Designing a minibinder against a Saccharopolyspora protease inhibitor

One leucine, on a loop of this Saccharopolyspora protease inhibitor, meets two helices of the starting minibinder at once. Around it, other loops, a strand and a helix complete the site. All structures and outcomes here are computed, and none comes from an experiment.

Target sequence: MTATRLIGHIASAALLTTAAALVPLAAGAATMPEVAASSLNLTVTGQPGTAQFRSAVLTCEPTGGTHPNAPAACENLTGVNGDFQELTKEPAPAMCTLDLKQVTLRATGTWRGKPVNFEREFANVCVAKSHTGEVFSF

Starting binder sequence: DKIIEKLDKGFFKKYPEAEKLFYKWLKEIGDPKGMYKSLAFFANLLLNKFPKKVAEDFIKTVN

Predicted complex (target, then binder):
């Protein structure tokens, strides 16, 4: 009996979907430039049981956030191009007591579009401030 | 002086790599008379490079 040539042509419609999928990728790449070029969450955390916790938001270009001295903090970071390893490498001269009341400094966010994820423990807050200028002075 | 004598009695024998770091640090700061006031910064270097116990033992030794 009659051979039905069902020539299933061919949902070549798959080609149409691939071209359309490329257009949405541009929307996913959009950054939100209405915020500052740099945006950082800064924290200082004391030892367990001390309840020591301080935080600030710092933005640069333009300068802002909750940081109490954001202009100076932005200047310190600009001087090292946002490199927290370089910022903390050498202390400024200071007279600190020899005590082990450790604090942990953390910075997360972006510096001029590059991710920042910094965390470092210091022997005490005096040593920590000597290593960080205004950045963690809140 | 007295701090180095205390360190030589045990701390440096227990932690020879900390001894290397200590004399490197002394050379970098350039002022042995200021060493006592700067010991917090050396304790911080120990905390960065070694387990916390090394910094604790240093503080116990020099205090």
């Amino acid at each position: 009996m009659t051979a039905t040539r069902l020539i299933g042509h061919i949902a070549s419609a798959a080609l149409l979907t691939t071209a359309a999928a490329l257009v949405p990728l541009a929307a996913g790449a959009a950054t939100m430039p209405e915020v500052a070029a740099s945006s950082l969450n800064l924290t200082v955390t004391g030892q367990p049981g001390t309840a020591q916790f301080r935080s600030a938001v710092l933005t640069c270009e333009p300068t802002g956030g909750t940081h109490p001295n954001a202009p100076a903090a932005c200047e310190n970071l600009t001087g090292v191009n946002g490199d927290f390893q370089e910022l903390t490498k050498e202390p400024a001269p200071a007279m600190c007591t020899l005590d082990l009341k450790q604090v942990t400094l953390r910075a997360t966010g972006t510096w001029r579009g590059k991710p920042v994820n910094f965390e470092r423990e210091f022997a005490n807050v005096c040593v920590a401030k000597s290593h960080t200028g205004e950045v963690f002075s809140f | 002086d007295k701090i180095i004598e205390k360190l030589d009695k045990g701390f440096f024998k227990k932690y020879p790599e900390a001894e290397k770091l200590f004399y490197k640090w002394l050379k970098e700061i350039g002022d042995p008379k200021g060493m006592y006031k700067s010991l917090a910064f050396f304790a911080n270097l120990l905390l960065n490079k070694f387990p916390k116990k090394v910094a604790e033992d240093f503080i116990k030794t020099v205090n």

The binder's third helix carries Leu39, Ala40, Phe41, Asn44 and Leu47 to the site, while its fourth supplies Lys52 and Ile59. Each design modifies the best design so far and is compared with it. Changes are kept only where stated.

What does L47N do in the binder's third helix?

Prediction: The computed effect is neutral, so Leu47 stays. Leucine packs against the target's Leu100, Gln102 and Ala123. Asparagine keeps Leu100 and hydrogen-bonds to the target's Gln102 and Glu121, but binder Lys52 loses its own bond to Gln102. The gains and losses seem to cancel.

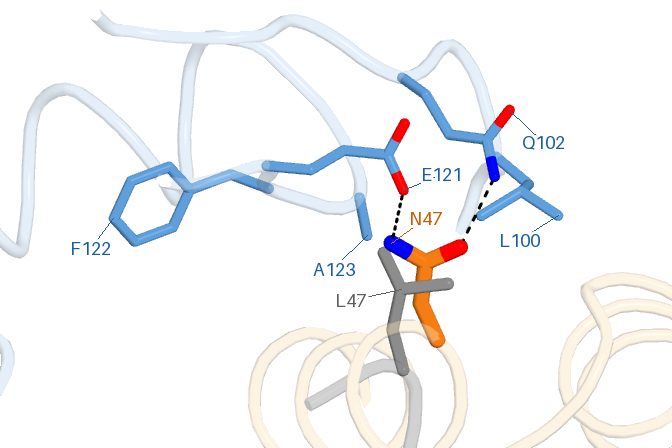
L47N near target Leu100, Gln102 and Glu121, with the old side chain gray, the new one orange and target residues blue. Dashes in these pictures mark polar contacts in a single prediction; the text follows the consensus of the predictions, so the two can differ.

How does the binder fare with I59K in its fourth helix and N63T at its tip?

Prediction: This is a predicted loss. Lysine lies against the target's Leu98 and Leu100 as isoleucine does, and position 63 still only grazes Leu98. Binder Ala40 loses Leu98, and binder Lys52 its hydrogen bond to target Gln102. A charge may suit the leucine patch poorly, though either change could be responsible.

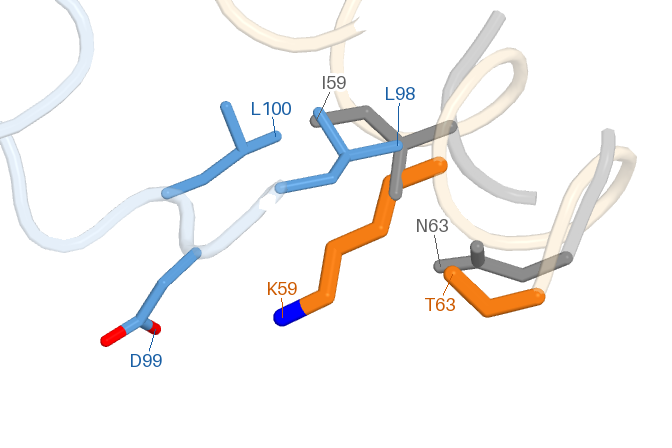
I59K and N63T beside target Leu98, Asp99 and Leu100.

What follows from A40I and N44L, a helical turn apart?

Prediction: The predicted effect is strongly negative, and no reliable bound structure emerges. Binder Ala40 originally sits against target Cys96 and Leu98, while binder Asn44 hydrogen-bonds to the backbone of target Ala123. Isoleucine may crowd the first spot, and leucine's side chain cannot make that bond.

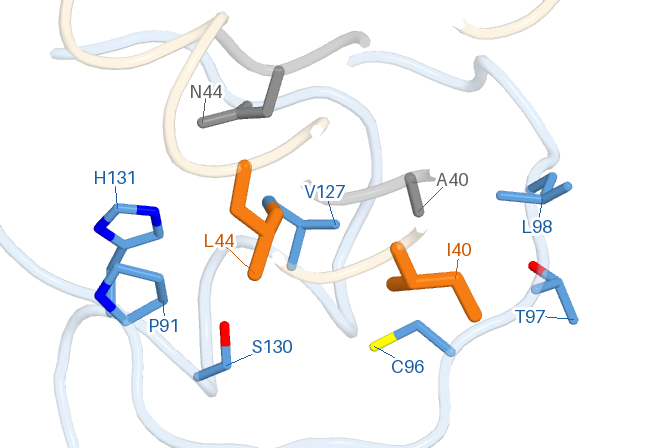
A40I and N44L near target Cys96, Leu98 and Val127.

What about N44D with N48Q, both in the third helix?

Prediction: The pair is computed to be favorable and becomes the best design so far. Aspartate keeps asparagine's packing on the target's Phe122, Ala123 and Val127 and its backbone hydrogen bond, and adds a salt bridge to target Arg120. Binder Gln48 only brushes Arg120, and binder Lys37 leaves target Met95. The bridge is the likeliest cause, although the changes are not separated.

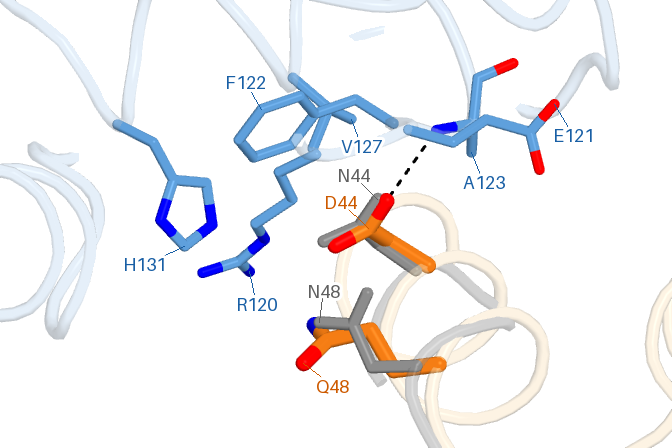
N44D and N48Q beside target Arg120, Phe122 and Ala123.

How do K37V and Q48M affect the same helix?

Prediction: They bring a predicted loss. Valine, like lysine, makes only glancing contact near target Ala94. Methionine packs against target Arg120 more closely than glutamine, and binder Ser38 gains a hydrogen bond to the backbone of target Cys96. These contacts do not explain the decline.

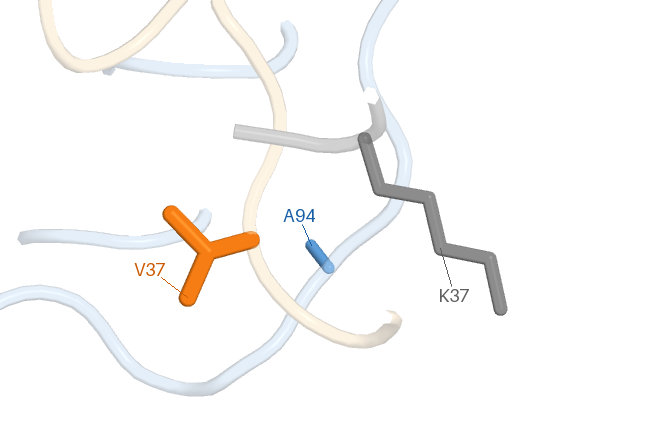
K37V near target Ala94, with the old binder laid onto the new pose.

What happens with K37R and F41W?

Prediction: The result is computed to be very unfavorable. Binder Phe41 nests among the target's Pro91, Ala94, Cys96, Val127 and Ser130. Tryptophan adds a hydrogen bond to Ser130 but loses Cys96, and the new arginine reaches target Pro93. Binder Ala40 comes away from target Cys96 and Leu98, suggesting that the larger ring may prop the helix off the surface.

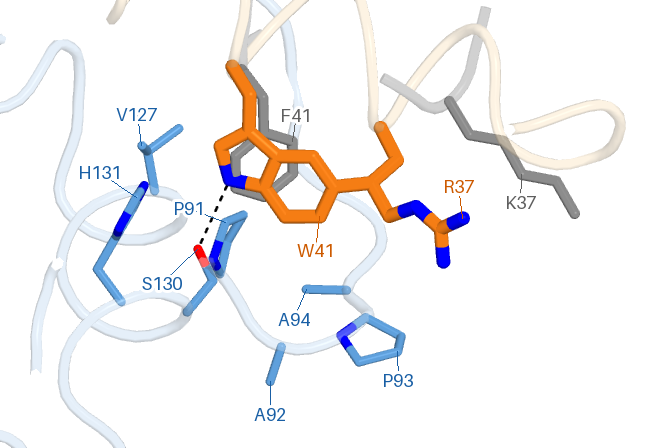
F41W and K37R near target Pro91, Pro93, Ala94 and Ser130.

What does A40L do by itself?

Prediction: A large loss is predicted, with no dependable placement of the binder. Alanine's methyl group already reaches the target's Cys96 and Leu98. Leucine is also nonpolar, so its bulk is the probable problem.

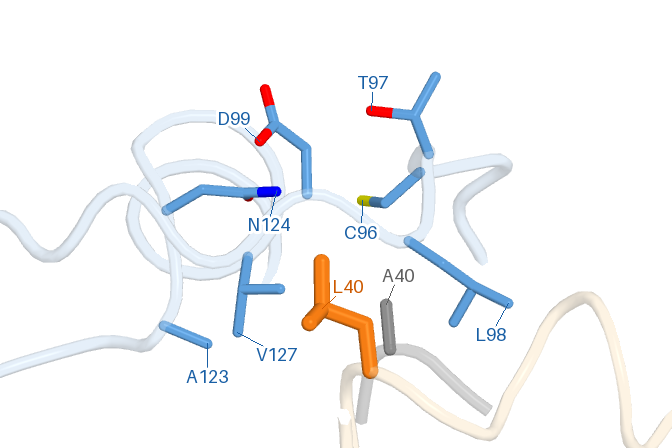
A40L near target Cys96, Leu98 and Val127.

How does D44E combine with K52M in the fourth helix?

Prediction: The predicted effect is sharply negative, and the bound arrangement becomes uncertain. Glutamate keeps the charge, but may be too long to engage both target Arg120 and the Ala123 backbone as aspartate does. Methionine gives up lysine's hydrogen bond to target Gln102. Either could matter.

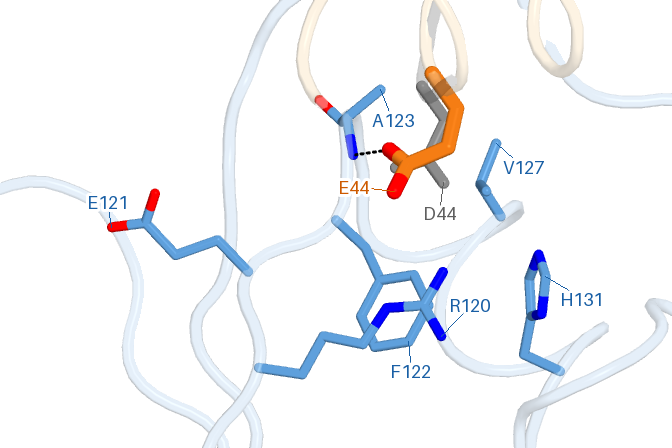
D44E near target Arg120, Phe122 and Ala123.

What is the effect of L39F in the third helix?

Prediction: There is essentially no computed change, so Leu39 remains. Both side chains rest on target Leu98, which binder Val62 now meets too. This position appears to have room for a larger hydrophobic group without profiting from it.

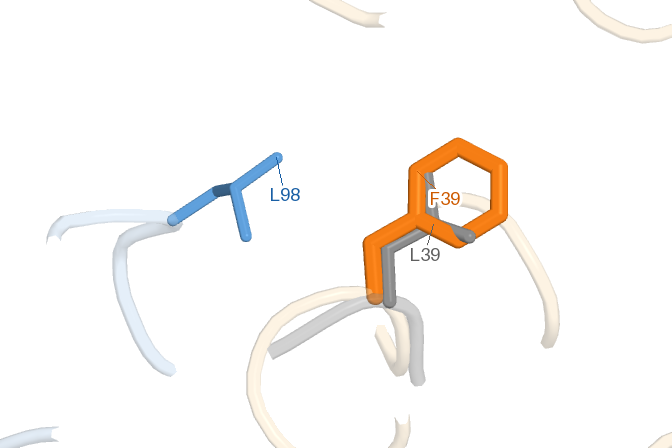
L39F beside target Leu98.

And L39A together with D44Y?

Prediction: This pair gives a large predicted loss and no trustworthy complex. Alanine shortens the side chain that covers target Leu98. Tyrosine puts a bulky neutral ring where aspartate pairs with target Arg120. Their shares of the loss are unknown.

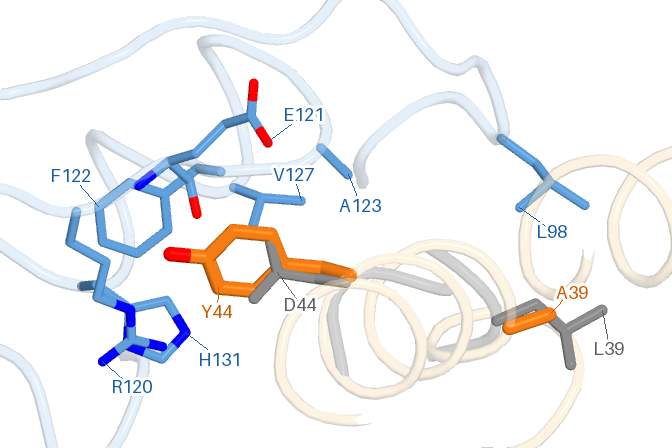
D44Y and L39A near target Arg120, Ala123 and Leu98, with the variant laid onto the earlier design's pose.

What comes of F41Y with D44G?

Prediction: They are computed to be highly unfavorable, leaving the binder without a clear position. Tyrosine adds a hydroxyl to a ring that sits in largely nonpolar surroundings. Glycine removes the side chain that engages target Arg120, Phe122 and Ala123, and may also loosen the helix.

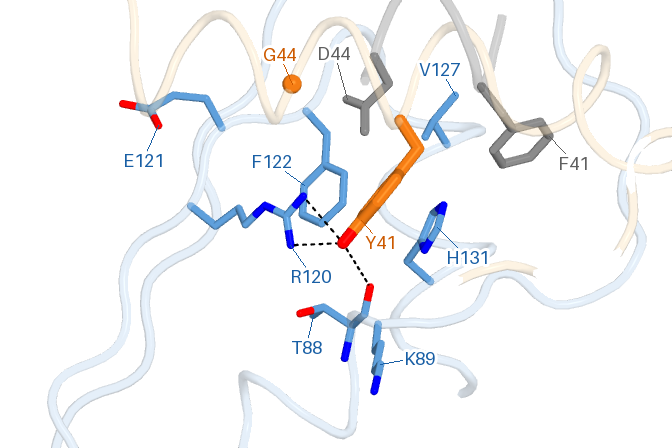
F41Y and D44G near target Arg120, Phe122 and Val127.

How do the neighboring changes A40R and F41Y fare?

Prediction: The predicted effect is severely negative, again with no reliable complex. Both original binder residues touch target Cys96, and both replacements are larger and more polar. Crowding is plausible, but this design cannot show what tyrosine alone would do.

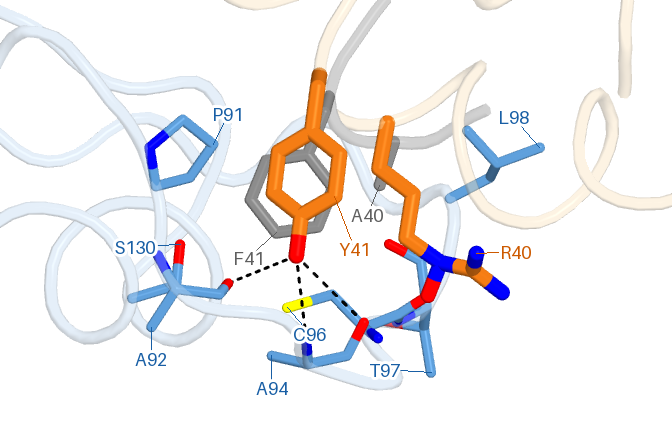
F41Y and A40R near target Pro91, Cys96 and Leu98.

What about A40W with N63F at the binder's tip?

Prediction: A heavy loss is predicted, and the model cannot settle on a binding position. Binder Asn63 only skims target Leu98, whereas binder Ala40 fits closely against it and Cys96. Given the A40L result, tryptophan's size is the likelier cause.

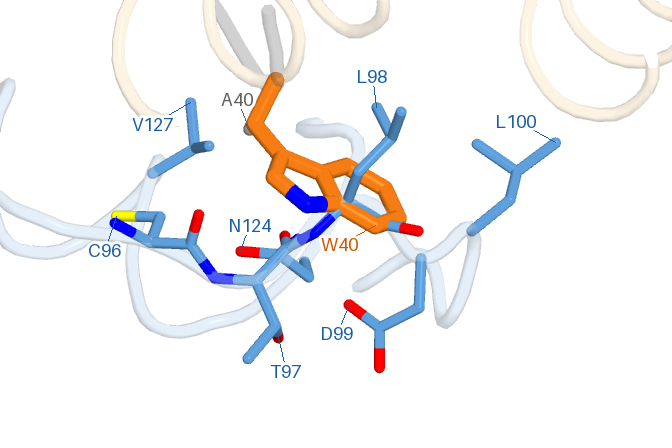
A40W near target Cys96, Leu98 and Val127, with the variant laid onto the earlier design's pose.

What happens when D44N restores the original residue alongside L47A?

Prediction: The combination is computed to be unfavorable. Asparagine keeps the hydrogen bond to the target's Ala123 backbone but loses the salt bridge to Arg120. Alanine gives up leucine's packing on target Gln102 and Ala123. A new hydrogen bond from binder Gln48 to Arg120 apparently does not compensate.

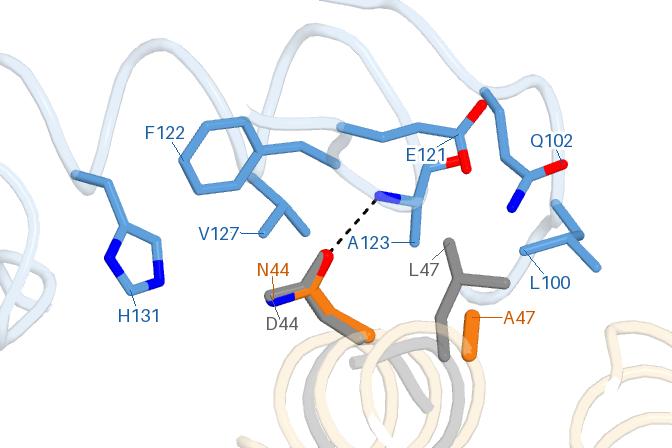
D44N and L47A near target Gln102, Phe122 and Ala123.

What does N63M do at the binder's last residue?

Prediction: The predicted effect is negligible, and the change is not kept. Methionine packs on target Leu98, which asparagine hardly reaches. Extra contact may be worth little at a chain end, which is often mobile.

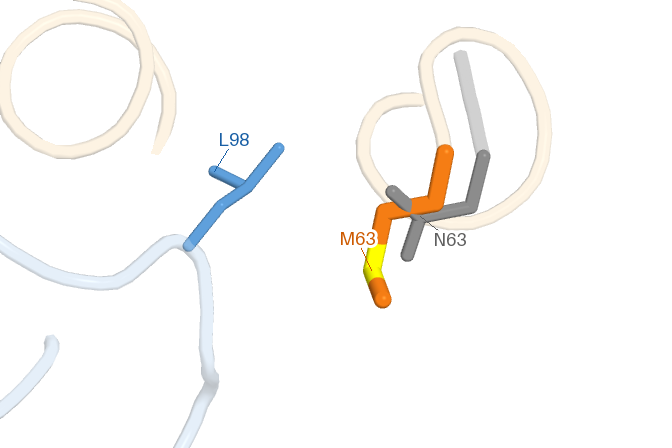
N63M beside target Leu98.

How do D1N and N63Q, at opposite ends of the binder, work out?

Prediction: They yield a predicted gain, making this the best design so far. Position 1 has no lasting contact with the target before or after, and glutamine, like asparagine, just brushes target Leu98. Binder Lys37 regains target Met95, but the contacts offer no clear explanation or way to divide the credit.

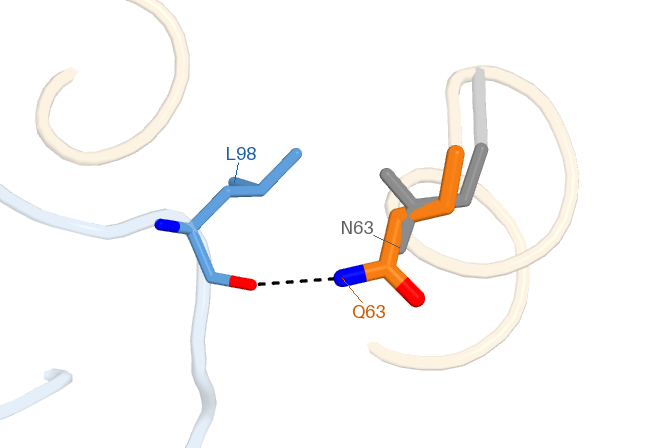
N63Q beside target Leu98.

What is the effect of E28K in the binder's second helix?

Prediction: The predicted effect is positive, and this becomes the best design so far. Glutamate makes no steady contact with the target, whereas lysine forms a salt bridge with target Glu90. The change stands alone and earns the credit, probably by placing an opposite charge where a like charge had been.

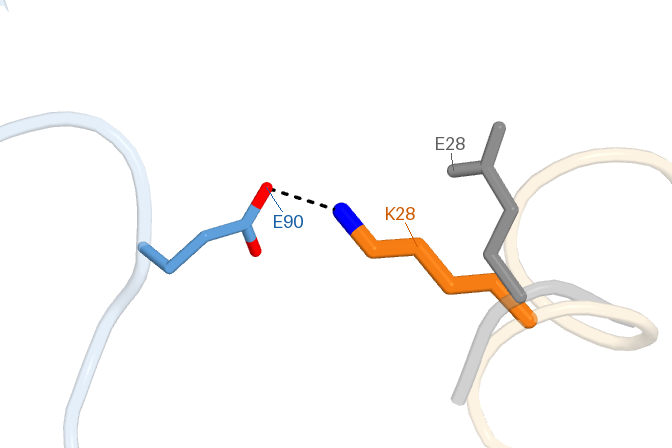
E28K beside target Glu90.

What follows from K28F with D44T?

Prediction: This is a large predicted loss. Phenylalanine scarcely meets target Glu90, and threonine cannot pair its side chain by charge with target Arg120, so both salt bridges vanish. Threonine retains the hydrogen bond to the target's Ala123 backbone, and binder Gln48 gains one to the Glu121 backbone, but these seem insufficient.

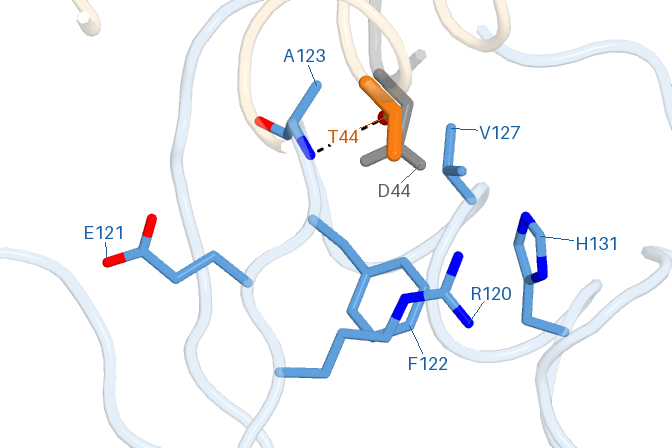
D44T near target Arg120, Phe122 and Ala123.

What does A40R do on its own?

Prediction: It is computed to be strongly unfavorable, with no credible bound structure. A long, charged side chain replaces the methyl group against target Cys96 and Leu98. As with every larger residue tried here, lack of room is a likely reason.

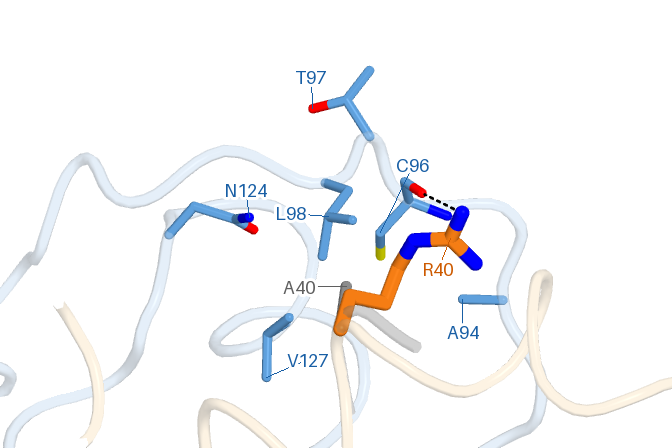
A40R near target Cys96, Leu98 and Val127.

The best design overall carries D1N, E28K, N44D, N48Q and N63Q. Its predicted binding is far better than that of the starting design, and its interface is modelled with confidence. In that model, binder Gln48 also hydrogen-bonds to target Arg120, and binder Gln63 to the backbone of target Leu98.

Final binder sequence: NKIIEKLDKGFFKKYPEAEKLFYKWLKKIGDPKGMYKSLAFFADLLLQKFPKKVAEDFIKTVQ

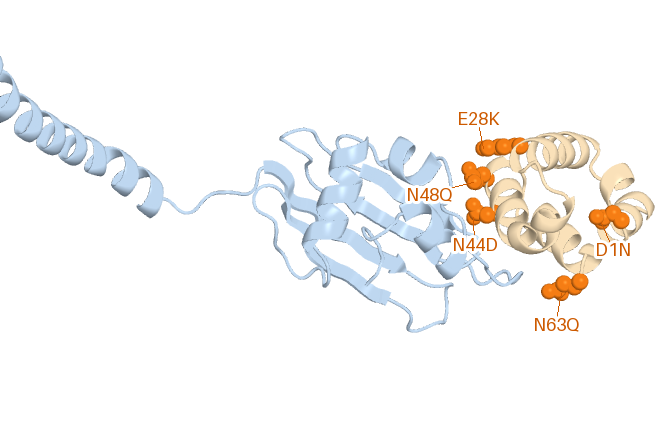
The final complex, with the target pale blue, the binder pale orange and side chains that differ from the start as orange spheres.

For this target, the predictions favor a close nonpolar fit flanked by complementary charges. Binder position 40 should stay small, with alanine against target Cys96 and Leu98. Phenylalanine at 41 suits the pocket around target Pro91, Ala94 and Val127. Aspartate at 44 reaches both target Arg120 and the Ala123 backbone, and lysine at 28 pairs with target Glu90.

Around these, the predictions support leucine or phenylalanine at binder position 39 and isoleucine at 59 over the target's leucine patch, with Lys52 bonding to target Gln102. Position 47 accepts leucine or asparagine, and extra packing at 63 brings no computed benefit. The clearest thing to avoid is bulk at 40. Enlarging the ring at 41 or replacing aspartate at 44 also looks unfavorable, although those changes are only ever tested alongside others.